Nanobody mutations against a Myxococcia cupin domain-containing protein

Target, a cupin domain-containing protein from Myxococcia (possibly one domain of it): MTRPPPRPTIPTGDEFHVPGARVYAGPLGPAIHKRAEAMARVVYNAVHENRAFDEGDDRRGHGRDHATWVFSEEPGLEEGLFHGGLELMIDARLEPGAAIGLHRHVVTEEVYYVLEGQLSMTTVLADGREFRATLRPGDAHGVRLGEAHYGRAGAEGCRFLAVGFRSRGAGGR

Starting nanobody (VHH): QVQLQESGGGLVQAGGSLRLSCAVSGIDVENAITYWYRQAPGKQRELVAIIGRFGRTKYADSAKGRFTISRDNTKNTVYLQMDNLKPEDTAVYYCNARFFGSEYWGQGTQVTVSS

Co-folded model of the target and the binder:
């Protein structure tokens, strides 16, 4: 339930305020510039847990992911910062050996860009073919609509950026 | 593995209230974007309310001022409190959750508002 304007003055604690731009203070509000300390941080256990697989199986997911939500555009909430299909940007740090469970993308597509450590990704295409790669810093991974993927961090963990966006088919674009 | 189960529907007189529940298993509802939709006979499914990953909410015009979406993370459940119900609110109500590119639907719960 939205309340009518006027809103209070734009918060002045955002050092990255752009004159004339709308700035939201909050864990994931739309902002052109955000300080790292204002970003929401979550520790996920067994990211994308898939209970079709046993404990310890990478496809089930296991271990911890320390996620910093750089941007979040939540579909249907009209106050997103961008007109494009951006849905999320996460600076993710998987602990050593942690795994992202097997899951299928039905509403978004994603790209990962590895910053530190290693990440082994397996992608299952819509026709069932599987592709696997071990990603090192500077390498990238993508998953498209209808595909599934899972991954495991190497012995020293993995830090990567995840960028998720709505597909053209899902949003009519 | 992920399951969404709606409950709390039923028959209610106009002006009355109902609270719908969407009990979620397999993912943490705290980290999902959860939607309530409804579909009346012969009509297209329409959005009713949204609660985001960090608690921000939004409502369709038809629900504003009467409906409240909320979440109880300890019960892993999302609620839709519906007050001042009207016959045009009669529909099957569905919850839907988005979780990192995945999407899940409940089977729906019937709400019938008699005049």
């Amino acid at each position: 339930m939205t309340r009518p304007p006027p809103r209070p003055t734009i918060p002045t604690g955002d050092e990255f305020h752009v004159p004339g731009a709308r700035v939201y203070a909050g864990p994931l509000g739309p902002a052109i510039h955000k300080r790292a300390e204002a970003m929401a941080r979550v520790v996920y256990n067994a990211v994308h847990e898939n209970r079709a697989f046993d404990e310890g199986d990478d496809r089930r997911g296991h271990g911890r992911d320390h996620a910093t939500w750089v941007f979040s555009e939540e579909p249907g909430l009209e106050e997103g910062l961008f007109h494009g299909g951006l849905e999320l940007m996460i600076d993710a740090r998987l602990e050593p050996g942690a795994a992202i469970g097997l899951h299928r993308h039905v509403v978004t597509e994603e790209v990962y860009y590895v910053l530190e450590g290693q990440l082994s990704m397996t992608t299952v295409l819509a026709d069932g073919r599987e592709f696997r790669a071990t990603l090192r810093p500077g390498d990238a991974h993508g998953v498209r609509l209808g595909e599934a993927h899972y991954g495991r961090a190497g012995a020293e963990g993995c830090r990567f950026l995840a960028v998720g966006f709505r597909s053209r088919g899902a949003g009519g674009r | 593995q992920v399951q969404l189960q709606e409950s709390g529907g039923g028959l209610v007189q106009a002006g009355g209230s109902l609270r719908l529940s969407c009990a979620v298993s397999g993912i943490d509802v705290e980290n999902a974007i959860t939607y309530w939709y409804r579909q009346a006979p012969g009509k297209q499914r329409e959005l009713v309310a949204i609660i985001g990953r960090f608690g921000r909410t939004k409502y369709a015009d038809s629900a504003k001022g009467r409906f409240t979406i909320s979440r109880d993370n300890t019960k892993n459940t999302v609620y839709l409190q519906m007050d001042n119900l009207k016959p045009e609110d009669t529909a099957v109500y569905y919850c839907n959750a988005r979780f990192f590119g995945s999407e899940y639907w409940g089977q729906g719960t019937q709400v019938t508002v008699s005049s």

The site combines target strand residues, including Y44, W69 and E87, with loops around H48, P75 and V107. The nanobody's CDR1 reaches target Y44, E74 and P75, CDR2 lies along W69 and the E74–L77 stretch, and CDR3 extends from H48 to V107.

All structures here are modelled, and each outcome comes from a computed assessment of the interface, not a measured affinity. Numbering is sequential along each chain, with no antibody scheme. Mutations are always in the binder, and the parent is the best design so far.

Mutant 1. Y59D/E103Q changes a CDR2 tyrosine with no steady target contact and a CDR3 glutamate that rests against target V107. The mutant is predicted to bind better and becomes the parent. Q103 still meets V107, D59 makes no lasting contact, and binder K58 loses its hydrogen bond to the backbone of target G76. A neutral amide may suit a valine neighbour better than a charge does, but the contacts do not explain the gain.

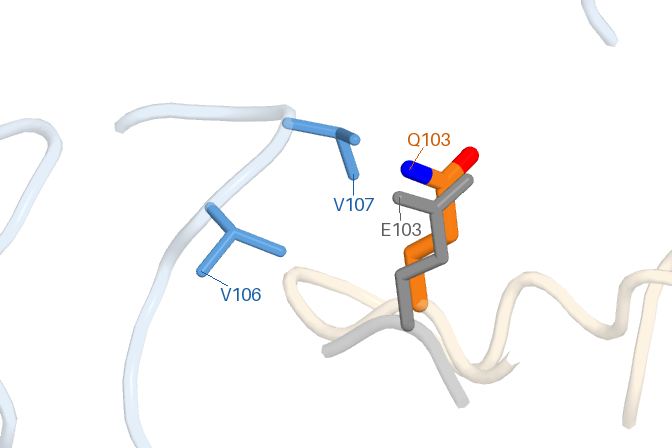
E103Q beside target V106 and V107, with the old side chain in gray, the new one in orange and target residues in blue. The close-ups each come from a single predicted structure, whose polar contacts are dashed; the text follows the consensus of the predictions, so the two can differ.

Mutant 2. I27P/N31M falls in CDR1, where I27 has no steady partner and N31 leans on target Y44. The result is a large predicted gain, and both mutations are carried forward. P27 lies against target H48 and E49, while M31 reaches V47 and H48 as well as Y44. New hydrogen bonds join binder Q1 to target N50, binder S25 to target R51, and binder D28 to the backbone of target N45. Proline's rigidity and methionine's nonpolar reach may together seat CDR1 along this edge of the site.

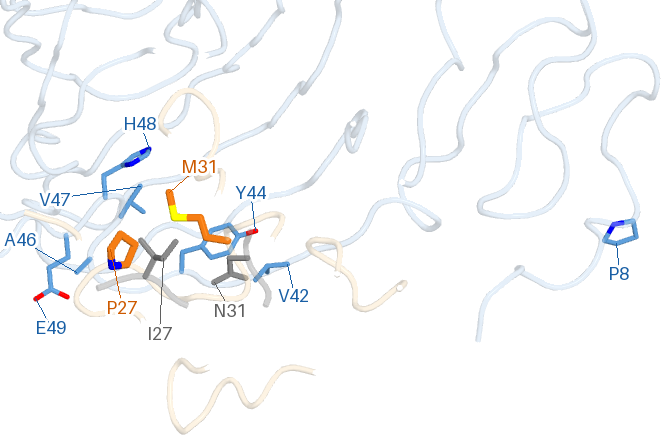
I27P and N31M near target Y44, V47, H48 and E49.

Mutant 3. E30D/R56H alters a CDR1 glutamate touching target V42 and Y44, and a CDR2 arginine salt-bridged to target E78. The pair is predicted to weaken binding, so the parent stays. D30 only grazes its neighbours, and H56 brushes target L77 with no salt bridge. Both replacements probably lack reach, and histidine is also mostly uncharged.

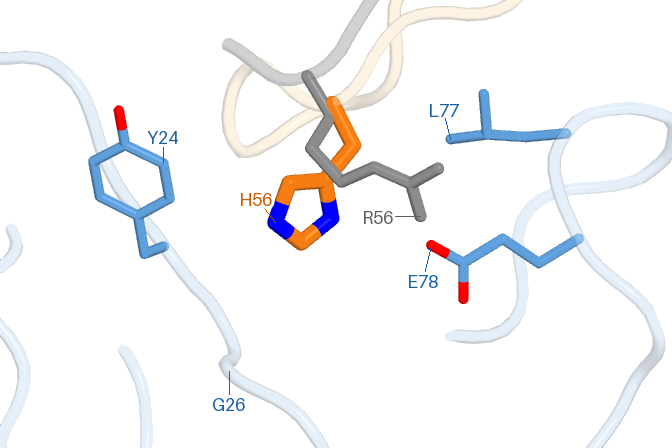
R56H near target L77 and E78.

Mutant 4. R98W/F100H is in CDR3. R98 pairs with target E87 and touches V107, though it is close to the like-charged R166, while F100 sits against target W69, L88 and I90. This mutant is predicted to bind far worse. W98 keeps V107 but offers E87 only a hydrogen bond. H100 keeps L88 and bonds to target E110, losing W69 and I90. The new hydrogen bonds seem a poor trade for a salt bridge and nonpolar packing.

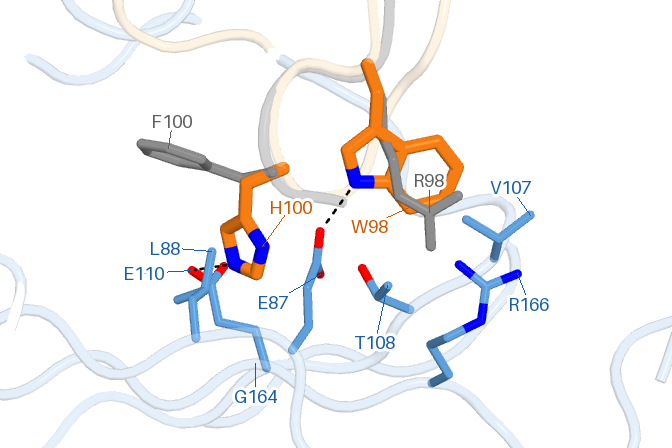
R98W and F100H among target E87, L88, V107, E110 and R166.

Mutant 5. D28S/R98K replaces the CDR1 aspartate bonded to the backbone of target N45 and the arginine paired with target E87. A large predicted loss follows. Neither S28 nor K98 holds a steady contact, and binder S25 loses its bond to target R51. Lysine keeps the charge without keeping the salt bridge, which suggests that arginine's length and broad guanidinium group matter, although D28S may share the blame.

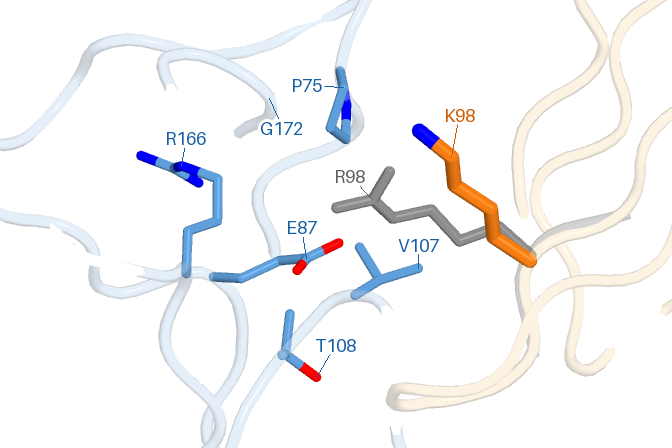
R98K near target E87, V107 and R166.

Mutant 6. F99S/S102V changes two CDR3 residues: F99 just brushes target H48, and S102 hydrogen-bonds to the backbone of target R104. The combination is predicted to be strongly deleterious. S99 has no steady partner, and V102, lacking a hydroxyl, only skims target R104, V106 and V107. The binder shifts, losing the Q1 and S25 bonds and P27's contact with target H48. F99 may support the loop's shape despite touching little of the target.

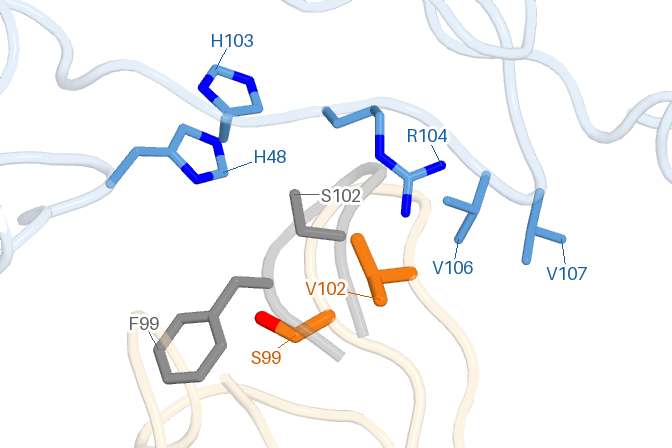
F99S and S102V near target H48, R104, V106 and V107.

Mutant 7. G26S/S102T adds a side chain to a CDR1 glycine at the fringe of target E49 and R51, and a methyl group to the serine bonded to target R104. It is predicted to bind worse. S26 remains marginal, T102 fails to make the R104 bond despite its hydroxyl, and binder Q1, S25 and D28 lose their hydrogen bonds. As with valine, a branched side chain may fit poorly at 102, while serine at 26 could disturb the CDR1 backbone.

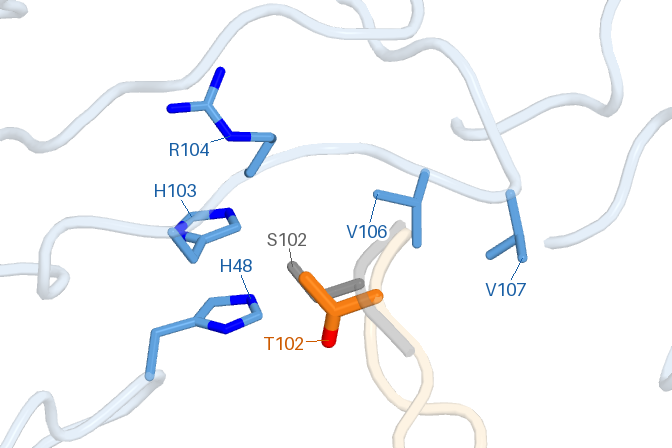
S102T near target H48, R104, V106 and V107.

Mutant 8. Y35H/F54Y involves a CDR1 tyrosine bonded to the backbone of target P75 and a CDR2 phenylalanine nestled against target A40, W69 and S72. These mutations are predicted to be very harmful. The model cannot place the binder reliably, so no new contacts can be read. Histidine may be too short to reach P75, or the added hydroxyl at 54 may crowd its neighbours.

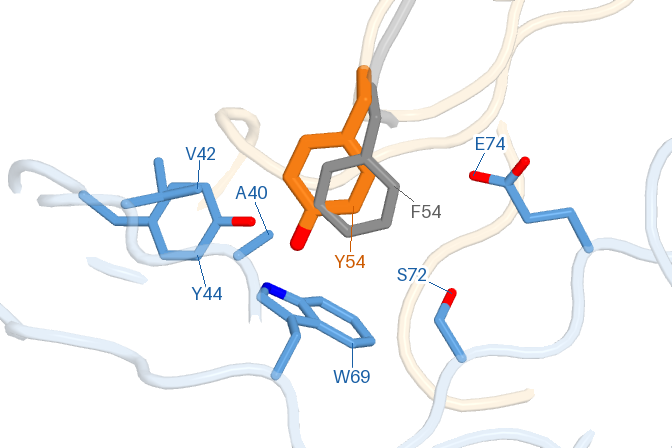
F54Y laid onto the parent's pose, near target A40, W69 and S72.

Mutant 9. I33F/G101S enlarges a CDR1 isoleucine touching target E74 and a CDR3 glycine whose backbone hydrogen-bonds to the backbones of target V106 and V107. The predicted loss is large, and no dependable binding position emerges. Such close backbone pairing may leave no room for a side chain at 101, but the bulkier ring at 33 could equally be responsible.

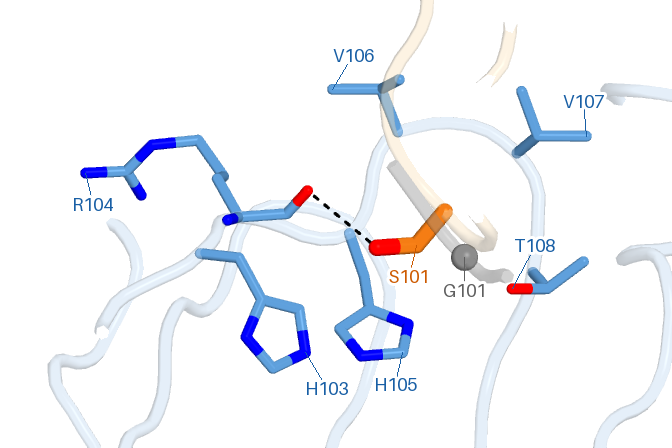
G101S beside the target stretch from H103 to T108.

Mutant 10. M31W/F100L swaps the methionine spanning target Y44, V47 and H48, and the phenylalanine against target W69, L88 and I90. Binding is predicted to weaken sharply. W31 touches target V42 and Y44 but leaves V47 and H48, while L100 touches H48 and W69 but leaves L88 and I90. Binder Q1 and S25 lose their bonds too. Both replacements are hydrophobic, so shape is the likelier problem.

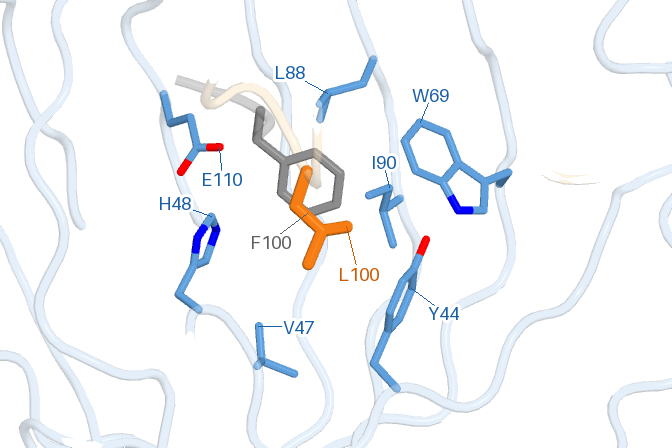
F100L near target H48, W69, L88 and I90.

Mutant 11. P27I/F100L restores the starting isoleucine where proline meets target H48 and E49, and again puts leucine in place of the ring against W69, L88 and I90. This is predicted to be strongly deleterious. I27 finds no steady contact, L100 again misses L88 and I90, and the Q1, S25 and D28 bonds disappear. That fits the idea that proline organises CDR1, though leucine's own cost cannot be separated out.

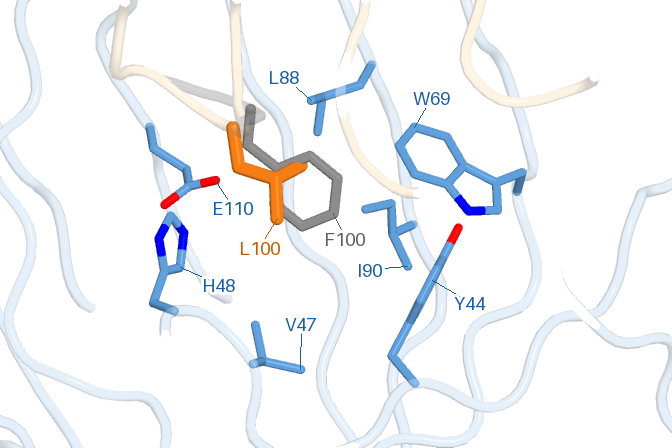
F100L among target Y44, H48, W69 and L88.

Mutant 12. D28N/M31N puts asparagine in place of the aspartate bonded to target N45 and the methionine lying across target Y44, V47 and H48. The mutant is predicted to bind worse. N28 only brushes N45, N31 keeps just Y44, and binder E30 slips off target V42. Asparagine at 31 is probably too short and polar to cover this patch, and at 28 it lacks the carboxylate, a strong acceptor for a backbone NH.

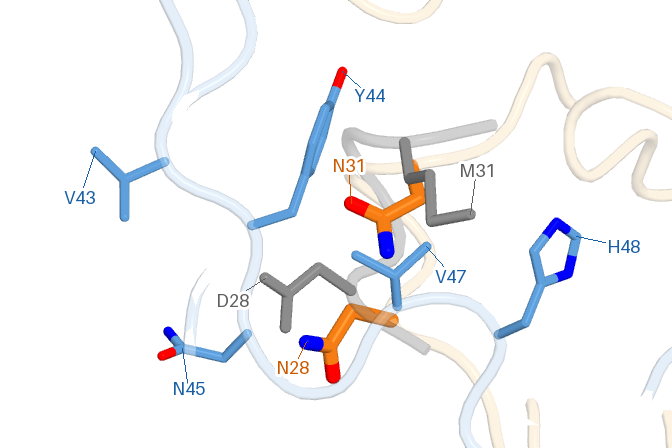
D28N and M31N near target Y44, N45, V47 and H48.

Mutant 13. G52H/R53N changes neighbours in CDR2. G52 lightly touches target E74 and L77, while R53 lies against target W69, hydrogen-bonds to S72 and E74, and forms a salt bridge with E87. The outcome is a large predicted loss, with the binder's placement left uncertain. Asparagine has neither the length nor the charge to reproduce that network, and histidine may not fit the space glycine occupies.

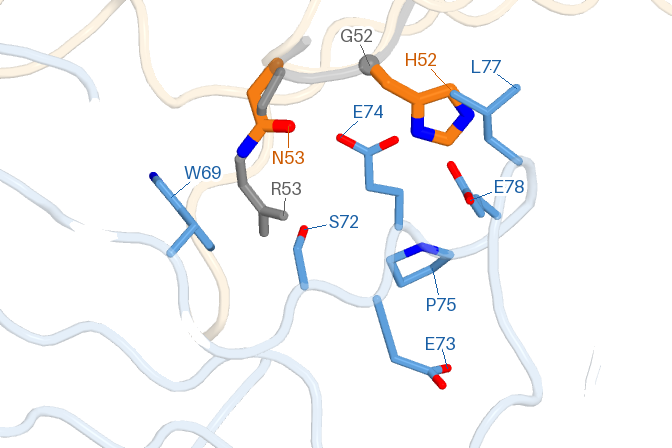
G52H and R53N laid onto the parent's pose, near target W69, S72, E74 and L77.

Mutant 14. P27K/F99M replaces the proline against target H48 and E49 and the phenylalanine at the edge of H48. It is predicted to bind much worse. K27 keeps both neighbours and adds a hydrogen bond to H48, while M99 stays marginal. However, the Q1, S25 and D28 bonds vanish, as they do with isoleucine at 27. Proline may matter more for loop shape than for its own contacts, although losing the F99 ring could contribute.

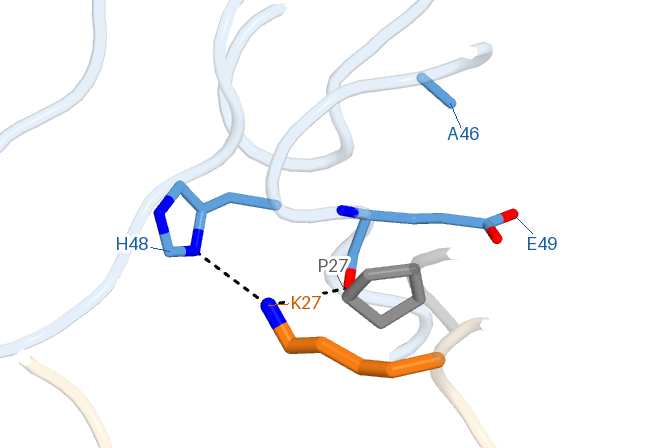
P27K near target A46, H48 and E49.

Mutant 15. E30Y/F100I changes the glutamate touching target V42 and Y44 and the phenylalanine against target W69, L88 and I90. The pair is predicted to be beneficial and is kept. Y30 retains both neighbours, reaches target I10 and hydrogen-bonds to the backbone of V43. I100 holds W69 and L88, and its backbone bonds to target H48. Binder G101 gains a bond to target T108, while binder S102 loses its bond to R104. Tyrosine plausibly suits this largely nonpolar surface, and isoleucine keeps both W69 and L88 where histidine and leucine do not, but neither mutation is tested alone.

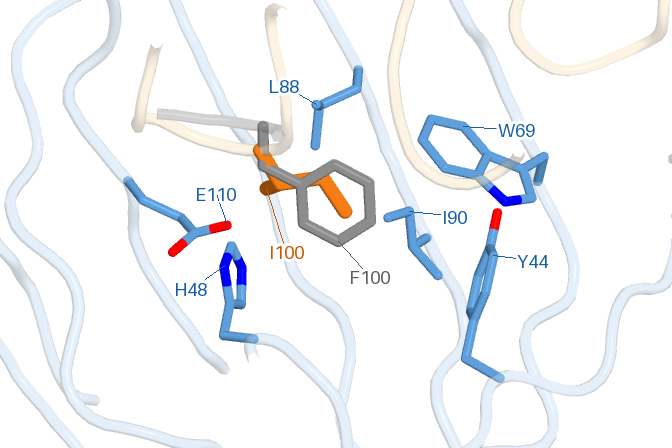
F100I near target H48, W69, L88 and I90.

The best design overall is mutant 15, carrying I27P/E30Y/N31M/Y59D/F100I/E103Q. It has a confidently modelled interface and is predicted to bind far better than the starting nanobody.

Final sequence: QVQLQESGGGLVQAGGSLRLSCAVSGPDVYMAITYWYRQAPGKQRELVAIIGRFGRTKDADSAKGRFTISRDNTKNTVYLQMDNLKPEDTAVYYCNARFIGSQYWGQGTQVTVSS

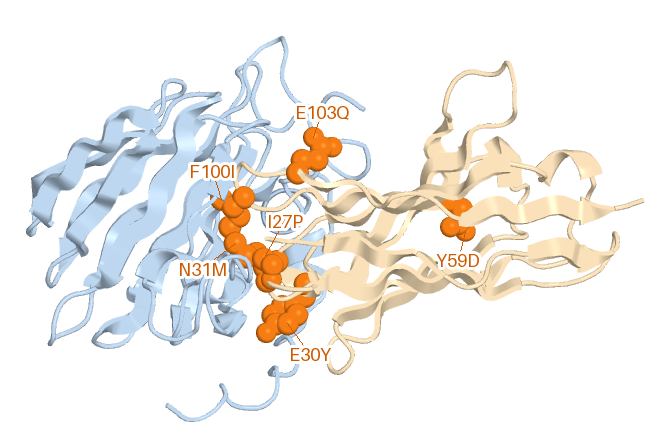
The final complex, with the target in pale blue, the binder in pale orange and side chains that differ from the start as orange spheres.

Because every mutant changes two positions, preferences at single positions are inferences. In CDR1, the predictions favor proline at 27 beside target H48 and E49, aspartate at 28 for the N45 backbone, and tyrosine at 30 and methionine at 31 over the Y44 surface. They favor keeping binder Y35 for target P75, and arginines at 53, 56 and 98 for target E87 and E78. Near target W69, they favor nonpolar side chains: phenylalanine at 54, and isoleucine or phenylalanine at 100, where L88 is also reached. Glycine at 101 suits backbone pairing with target V106 and V107.

The predictions disfavor replacing those arginines, adding bulk at glycines 26, 52 and 101, placing branched residues at 102, and removing the F99 ring. Similar chemistry is no guarantee here, as the mutants with lysine at 98, leucine at 100 or threonine at 102 are all predicted to bind worse.